The starting design was an antibody Fv modelled against a TIGR04076 family protein from Clostridia. All the structures and binding outcomes described here were computed, not measured.

Target: MKKVSITVLRKQMYEDFAKQFLTDGIQLCDFFELGDRFLYEGGAVMPEGFCPWAWIDIYCSVSGLSAGATHTPWQKRDGVSVVCCTDGIRPVTFLLEAEEE

Starting design: VH: DVQLQESGPSLVKPSQTLSLTCSVTGDSPRIPVISWIRKFPGNRLEYMGYVISERTMFYNPSLKSRISITRDTSKNQYYLDLNSVTTEDTATYYCANLSLKYWGQGTLVTVSA VL: DIVLTQSPATLSVTPGNSVSLSCRASQSVEVQLHWYQQKSHESPRLLIKYSSELLSGIPSRFSGSGSGTDFTLSINSVETEDFGMYFCQQDEELPFTFGGGTKLEIK

The predicted pose of the binder on its target:
């Protein structure tokens, strides 16, 4: 089982849906900052300092990469996946990278 | 909080390689992604790139293959190499985290014969 | 690359008056637009992230607004410590880019 690094690539807000559905003044996710990095070391254990809600959203992808899942040819290379949390209006996007053994 | 500090030579001759180090200190359970930015005379800022891993980095296409950004996680240091420099590479060089919230103090590098 | 055009290039103001600085993007950056202050011989200081989110420790006289292509940084009742350069920066797409800056100076 490979370790998997998790890196915050982007935070977004879909302004039109935020205006329609969210309370005025709501900000982008403030739990993560761009470039925050975490390491999954196995055992289904959430990395220290990670968000439990986002962990639920990404764990299957993390576990798959840890077990050697591959996604070529539709992705450019194996051992990588880009995923996001399930917030449909203020998503956070993560880069997952499986380590080489 | 995270503290960043650039170090390296202040004078480099044309055609040589400009090499800078960013030292990262501070208390954080999160390992920052370090970017390099430069400010030219005349106040123009340019984002140079970042490194996440030995396999994942971004380099500004304007720098083509002249740039390399690497890291030594055991020393918590990040390195910028810019080869084949010209006088047009004279600038103040900064390291910063990826969100560009934490910046080093900057180091002026002059490229002159 | 996304070009950010700041206007005016220089803004002269008497302390106590209010000002607005403009940043226009060549294509939509949604809300991925951030504002920095840089004083002489200092590093850039992040003031406002994501168009309107004021950073902790930044005086409430600073505010930001806008989305898409048109963004504004406002300073109510400018103080002498506010003089310096102001830059906008986008992180909607790589490479990240900066505006050319607005110099805020005493009138």
């Amino acid at each position: 089982m490979k370790k998997v690094s998790i890196t915050v690539l982007r935070k977004q807000m879909y302004e039109d849906f935020a205006k329609q559905f969210l309370t005025d003044g709501i900000q982008l996710c403030d739990f993560f900052e761009l470039g925050d990095r975490f390491l999954y070391e196995g055992g289904a254990v959430m990395p220290e300092g990670f968000c439990p809600w986002a962990w639920i959203d990404i764990y299957c992808s993390v576990s798959g990469l840890s077990a050697g899942a591959t996604h070529t040819p539709w992705q450019k290379r194996d051992g990588v996946s880009v995923v996001c949390c399930t917030d449909g209006i203020r998503p956070v996007t993560f880069l997952l990278e499986a380590e080489e053994e | 909080d995270v503290q960043l500090q650039e170090s390296g030579p202040s004078l480099v001759k044309p055609s040589q390689t400009l090499s800078l180090t960013c030292s990262v200190t501070g208390d954080s359970p999160r390992i920052p992604v370090i970017s390099w930015i430069r400010k030219f005379p005349g106040n123009r800022l340019e984002y140079m790139g970042y490194v996440i891993s030995e396999r994942t980095m971004f380099y500004n296409p304007s720098l083509k293959s002249r740039i390399s950004i690497t890291r030594d996680t055991s020393k918590n240091q990040y390195y910028l190499d810019l080869n084949s420099v010209t006088t047009e590479d004279t600038a103040t060089y900064y390291c910063a985290n990826l969100s560009l919230k934490y910046w080093g103090q900057g180091t002026l590098v002059t490229v002159s014969a | 690359d996304i070009v950010l055009t700041q206007s005016p290039a220089t803004l002269s103001v008497t302390p106590g008056n209010s000002v607005s600085l403009s940043c226009r993007a060549s294509q939509s950056v949604e809300v991925q637009l951030h504002w920095y202050q840089q004083k002489s011989h200092e590093s850039p200081r992040l003031l406002i992230k994501y168009s309107s989110e004021l950073l902790s420790g930044i005086p409430s006289r600073f505010s930001g607004s806008g989305s898409g292509t048109d963004f504004t940084l406002s300073i109510n009742s400018v103080e002498t410590e506010d003089f310096g350069m102001y830059f906008c920066q986008q992180d909607e797409e790589l490479p990240f880019t900066f505006g050319g800056g607005t110099k805020l100076e005493i009138k």

Binder residues are marked HC (heavy chain) or LC (light chain) and numbered sequentially along each chain; unmarked residues belong to the target.

The heavy chain lay along the strand carrying G35 and R37. HC R30 formed a salt bridge with D36, HC I52 rested against T7, R37 and L95, HC L98 covered L34 and G35, and HC S53 and HC T56 hydrogen-bonded to E97. On the light-chain side, LC Q32 bonded to the K11 backbone, LC Y50 lay against K11 and L28, and LC K49 paired with E33.

## Design 1: HC I52P and LC Y50G

The HC I52P, LC Y50G form was predicted to grip the target less tightly than the start. Proline kept the L95 contact but lost T7 and R37, while glycine abandoned K11 and only grazed L28. Both mutations removed packing, so either could account for the decline.

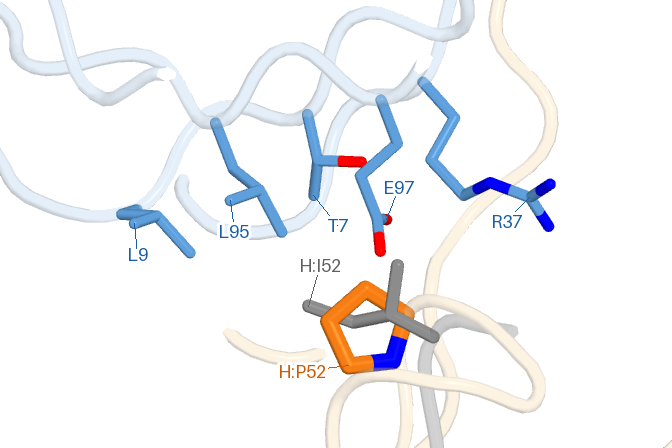
HC I52P beside T7, R37 and L95, with the old side chain in gray, the new one in orange and target residues in blue. Dashes in these pictures mark polar contacts in a single prediction; the description keeps to bonds found in a majority of the models.

## Design 2: HC I31L and LC K49T

With HC I31L and LC K49T in the binder, predicted affinity held, and the parent sequence stayed. Leucine lost the isoleucine's main-chain hydrogen bond with R37. Threonine gave up the E33 salt bridge but also removed a positive charge near K11, which may have offset the losses.

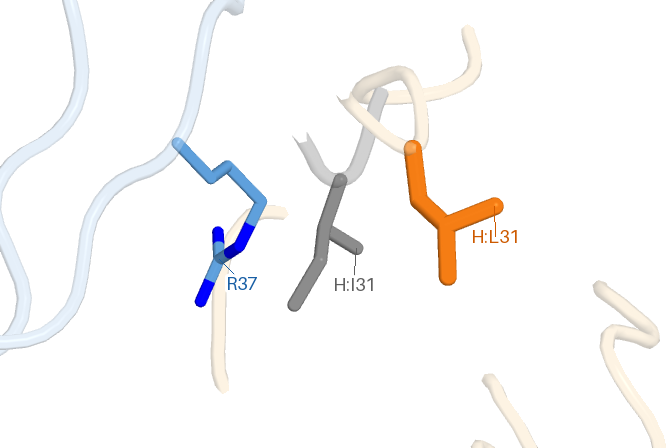
HC I31L next to R37.

## Design 3: HC S53W and HC S99R

HC S53W with HC S99R gave a binder computed to be far looser than the parent sequence. HC S53 had bonded to E97, and HC S99 had just brushed E33 and L34. The variant could not be placed reliably, so its contacts are unknown; one or both large side chains plausibly lacked room.

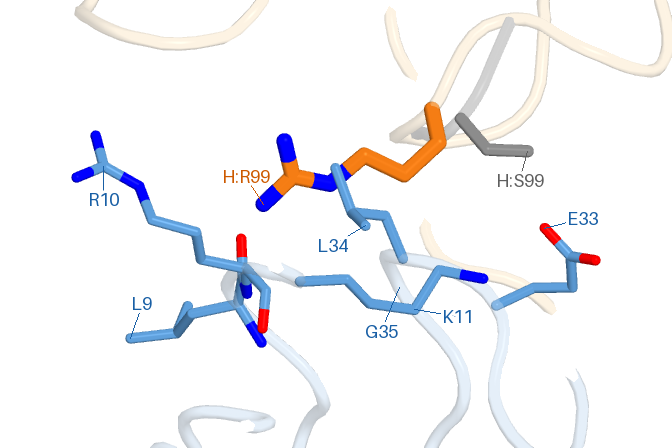
HC S99R laid onto the parent's pose, near R10, E33 and L34.

## Design 4: HC R30H and LC Q32N

HC R30H with LC Q32N was favorable for predicted binding and gave the new parent sequence. Arginine had reached D36, F38 and the backbones of F31 and G49. Histidine instead settled against R37 and F38 and hydrogen-bonded to the R37 backbone. The shorter LC N32 amide kept the K11 backbone bond. Elsewhere, LC E92 gained a bond to Q12, and HC V33 lost its main-chain bond with G35. A compact ring may suit this strand, but the gain cannot be assigned to either mutation alone.

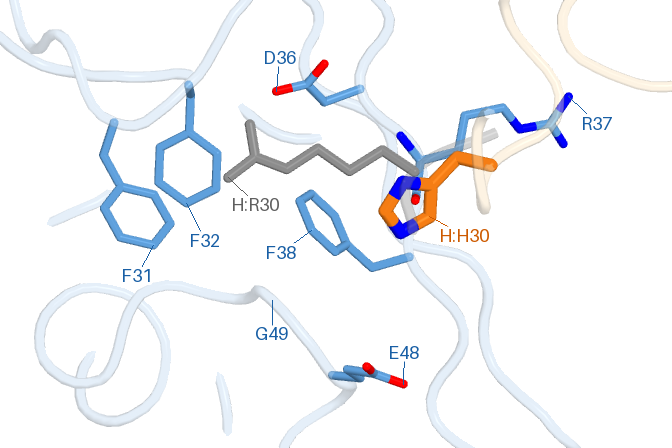
HC R30H among F31, D36, R37, F38 and G49.

## Design 5: HC I52L and LC L94H

Against the parent sequence, the HC I52L, LC L94H variant ranked about equally for predicted binding and was not kept. HC L52 preserved the T7 and L95 contacts and added packing against R37, suggesting that this patch accepts either aliphatic shape. LC position 94 only skimmed R10, before and after.

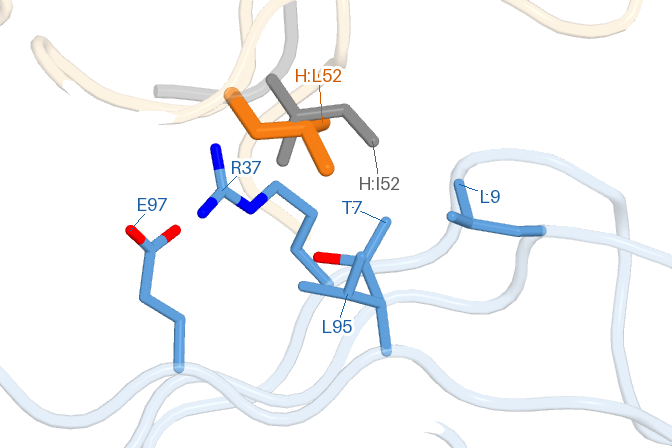
HC I52L beside T7, R37 and L95.

## Design 6: HC P32Q and LC N32W

Once HC P32Q and LC N32W were introduced, binding was expected to decrease sharply. Glutamine leaned more fully on R37 than proline had. Tryptophan spread over R10, K11 and Q12 but forfeited the K11 backbone bond, and LC E53 lost its bond to L28. The added surface apparently did not repay those losses, though removing proline may also have loosened CDR-H1.

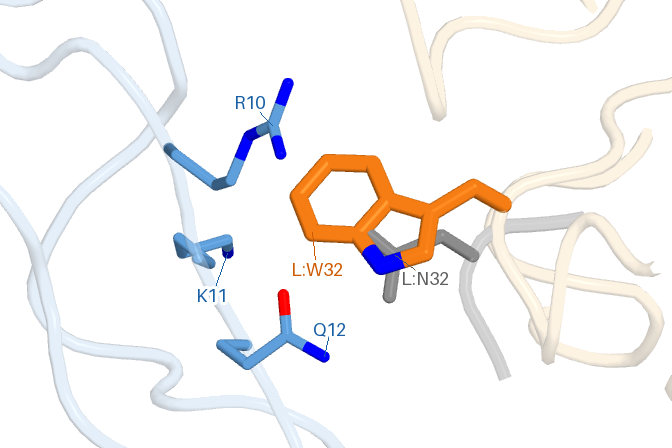
LC N32W against R10, K11 and Q12.

## Design 7: HC I31G and LC E30G

The HC I31G, LC E30G form was predicted to grip more tightly and became the parent sequence. LC E30 had bonded to the E15 backbone at the price of bringing two acids together. Glycine removed both bond and repulsion, and LC V31 came to rest on E15. HC position 31 remained marginal to R37, but neighboring HC H30 gained contact with L39 and bonded to R37 through its own backbone. Charge relief and a more flexible heavy-chain loop are both reasonable explanations.

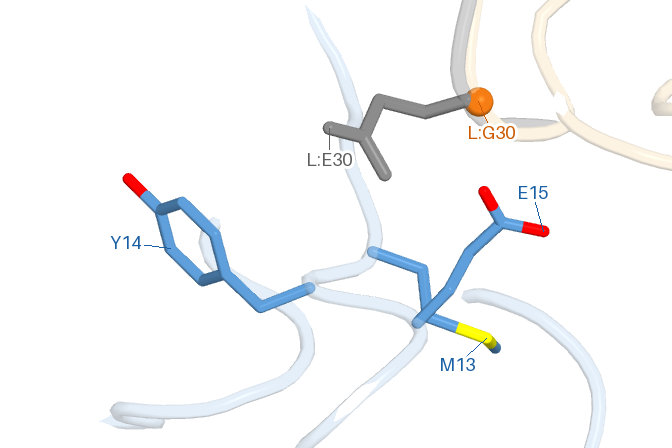
LC E30G near M13, Y14 and E15.

## Design 8: LC S52N and LC D91S

When LC S52N and LC D91S went in, modelled affinity held steady, and neither was retained. Asparagine bonded to Q27 from a previously idle position, while LC S91 remained as peripheral to L34 as the aspartate had been. LC Y50 gained a bond to E33 and LC E53 lost its bond to L28, seemingly an even trade.

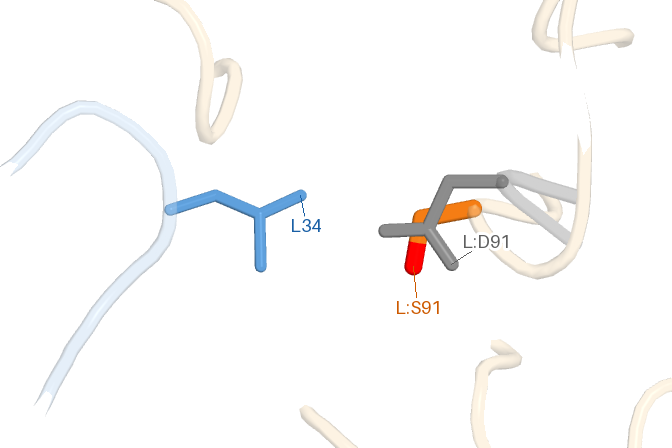
LC D91S near L34.

## Design 9: HC H30R and LC E53Q

HC H30R with LC E53Q was computed to be on par with the parent sequence, which stood. Arginine kept L39 and found a salt bridge with E99, but lost F38 and the R37 bond and placed its charge near R37. Glutamine stayed against Q27 without bonding to the L28 backbone. The new ion pair may have balanced these costs.

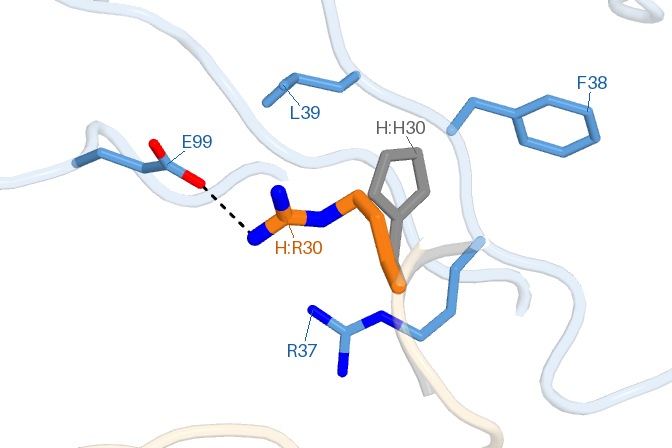
HC H30R with R37, F38, L39 and E99.

## Design 10: LC G30N and LC Y50I

LC G30N with LC Y50I was strongly unfavorable for predicted binding. Where glycine had no lasting contact, asparagine bonded to the M13 backbone and to E15. Isoleucine, however, lost the tyrosine's seat on K11 and L28 and scarcely reached Q27. Losing that broad ring is the likelier cause, consistent with design 1, although neither design isolated it.

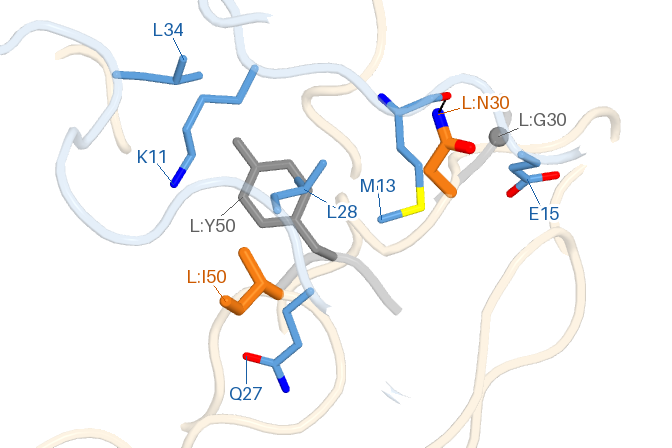
LC Y50I and LC G30N with K11, M13, E15, Q27 and L28.

## Design 11: HC S99I and LC E53P

Compared with the parent sequence, the HC S99I, LC E53P variant ranked lower for modelled binding. Isoleucine pressed against E33 and L34, where serine had made little contact. Proline kept Q27 but lost the L28 backbone bond, and HC H30 slipped off F38. Losing the L28 bond had been tolerated before, so proline's backbone constraint or extra bulk in CDR-H3 seems more likely responsible.

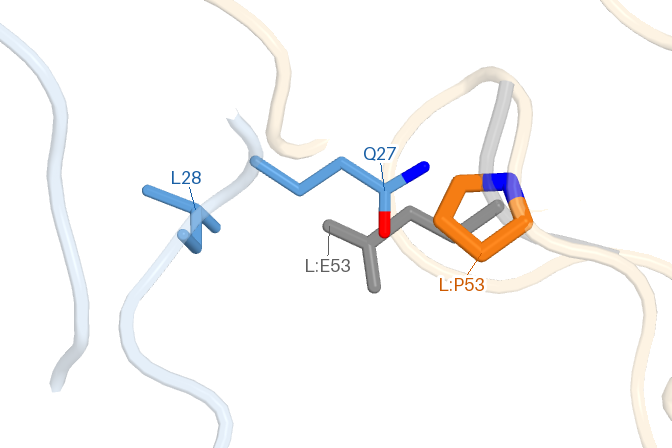
LC E53P beside Q27 and L28.

## Design 12: HC I52R and HC S99R

With HC I52R and HC S99R, binding was expected to fall steeply, and no trustworthy pose emerged. HC I52 had covered T7 and L95, probably a poor site for a long cation with R37 nearby. HC S99 had lain at the edge of L34. Its arginine was shared with design 3, making it a suspect, though it was never tried alone.

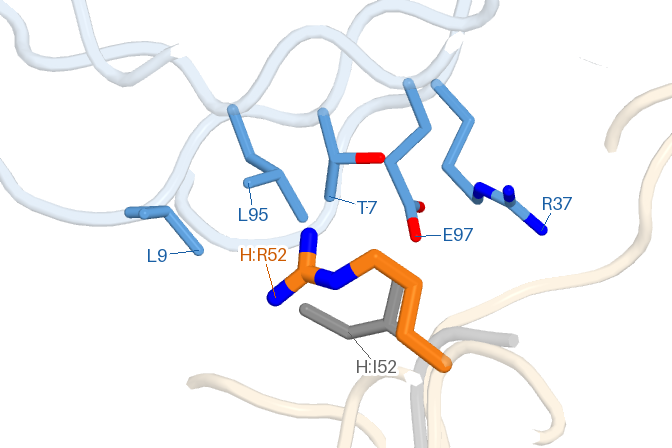
HC I52R laid onto the parent's pose, near T7, R37 and L95.

## Design 13: HC H30K and LC E92D

The HC H30K, LC E92D form was predicted to grip about as tightly and was not adopted. Aspartate preserved the glutamate's bonds to R10 and Q12. Lysine surrendered the histidine's hold on R37, F38 and L39, retaining only a glancing contact with R37. The contacts do not explain why this cost so little.

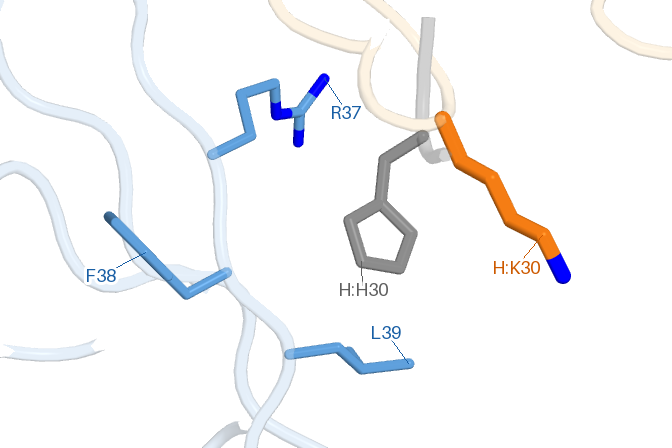
HC H30K beside R37, F38 and L39.

## Design 14: HC R55Y and LC E53Q

Putting in HC R55Y and LC E53Q left predicted affinity level and the parent sequence unchanged. Tyrosine replaced a like-charge approach to R77 with packing, while glutamine again dropped the L28 bond. LC K49 gained a salt bridge with D30, and HC H30 lost F38. Any benefit from charge relief was apparently small or offset.

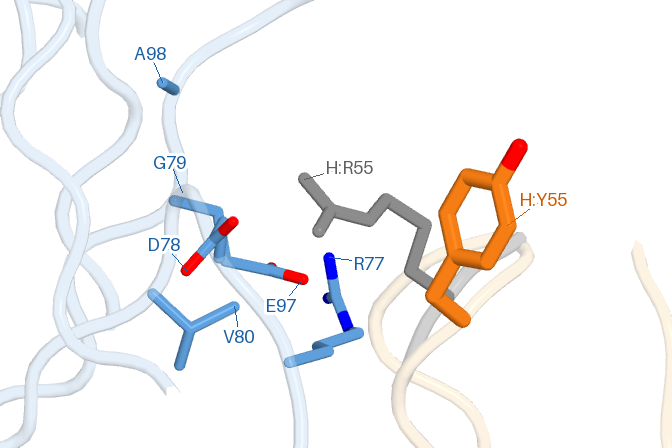
HC R55Y near R77, E97 and A98.

## Design 15: HC H30M and LC N32Y

HC H30M with LC N32Y was computed to bind more loosely than the parent sequence. Methionine still covered R37, F38 and L39 but lacked the R37 hydrogen bond. Tyrosine kept the K11 backbone bond and leaned on R10, while LC E92 exchanged its Q12 bond for a salt bridge with R10. Since HC position 30 had tolerated other changes, bulk at LC position 32 is a plausible cause, as in design 6.

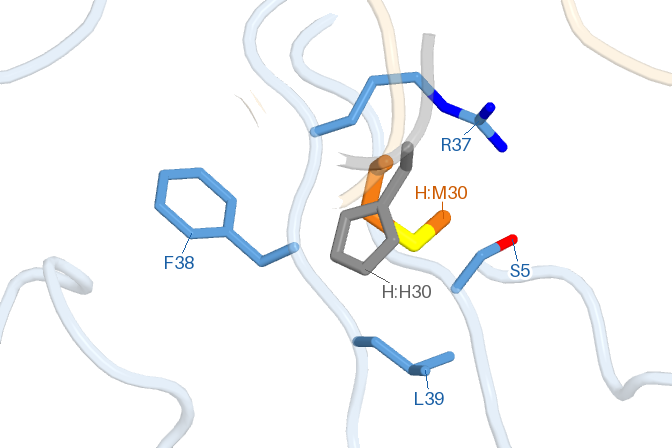
HC H30M beside R37, F38 and L39.

## Design 16: HC S53D and HC L98D

HC S53D with HC L98D was highly unfavorable for modelled binding. HC D53 turned a hydrogen bond with E97 into an encounter between acids. HC D98 stayed against G35 but lost the hydrophobic contact with L34, and HC I52 came away from L95. Repulsion and a charge placed on a nonpolar patch could each have contributed.

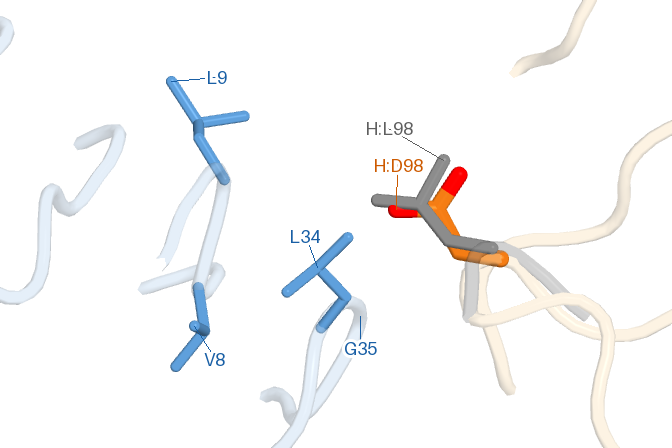
HC L98D near L9, L34 and G35.

## The resulting design

The best sequence was design 7, predicted to bind far better than the start. It carried HC R30H, HC I31G, LC E30G and LC Q32N.

Final design: VH: DVQLQESGPSLVKPSQTLSLTCSVTGDSPHGPVISWIRKFPGNRLEYMGYVISERTMFYNPSLKSRISITRDTSKNQYYLDLNSVTTEDTATYYCANLSLKYWGQGTLVTVSA VL: DIVLTQSPATLSVTPGNSVSLSCRASQSVGVNLHWYQQKSHESPRLLIKYSSELLSGIPSRFSGSGSGTDFTLSINSVETEDFGMYFCQQDEELPFTFGGGTKLEIK

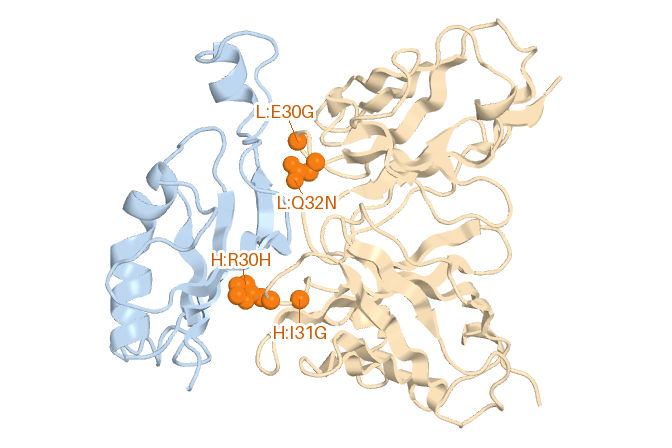
The whole final complex, with the target in pale blue, the binder in pale orange and side chains that differ from the start as orange spheres.

## What this target wants

Because mutations came in pairs, preferences at single positions remain inferences. The predictions favor isoleucine or leucine at HC 52 against T7 and L95, a hydrophobic HC L98 over L34 and G35, and the aromatic LC Y50 on K11 and L28. Around these they favor small hydrogen-bonding groups: HC S53 and HC T56 at E97, and LC N32 at the K11 backbone. Glycines at HC 31 and LC 30 were favored together. Histidine at HC 30 fitted the R37 to L39 strand, though designs with arginine or lysine there matched it, and either acid served at LC 92.

The predictions argue against acids facing E15, E97 or the L34 patch, large aromatics at LC 32, and bulk at HC 53 or HC 99. Designs that put proline at HC 52 or LC 53, or removed the LC Y50 ring, also fared worse, even when new contacts formed elsewhere.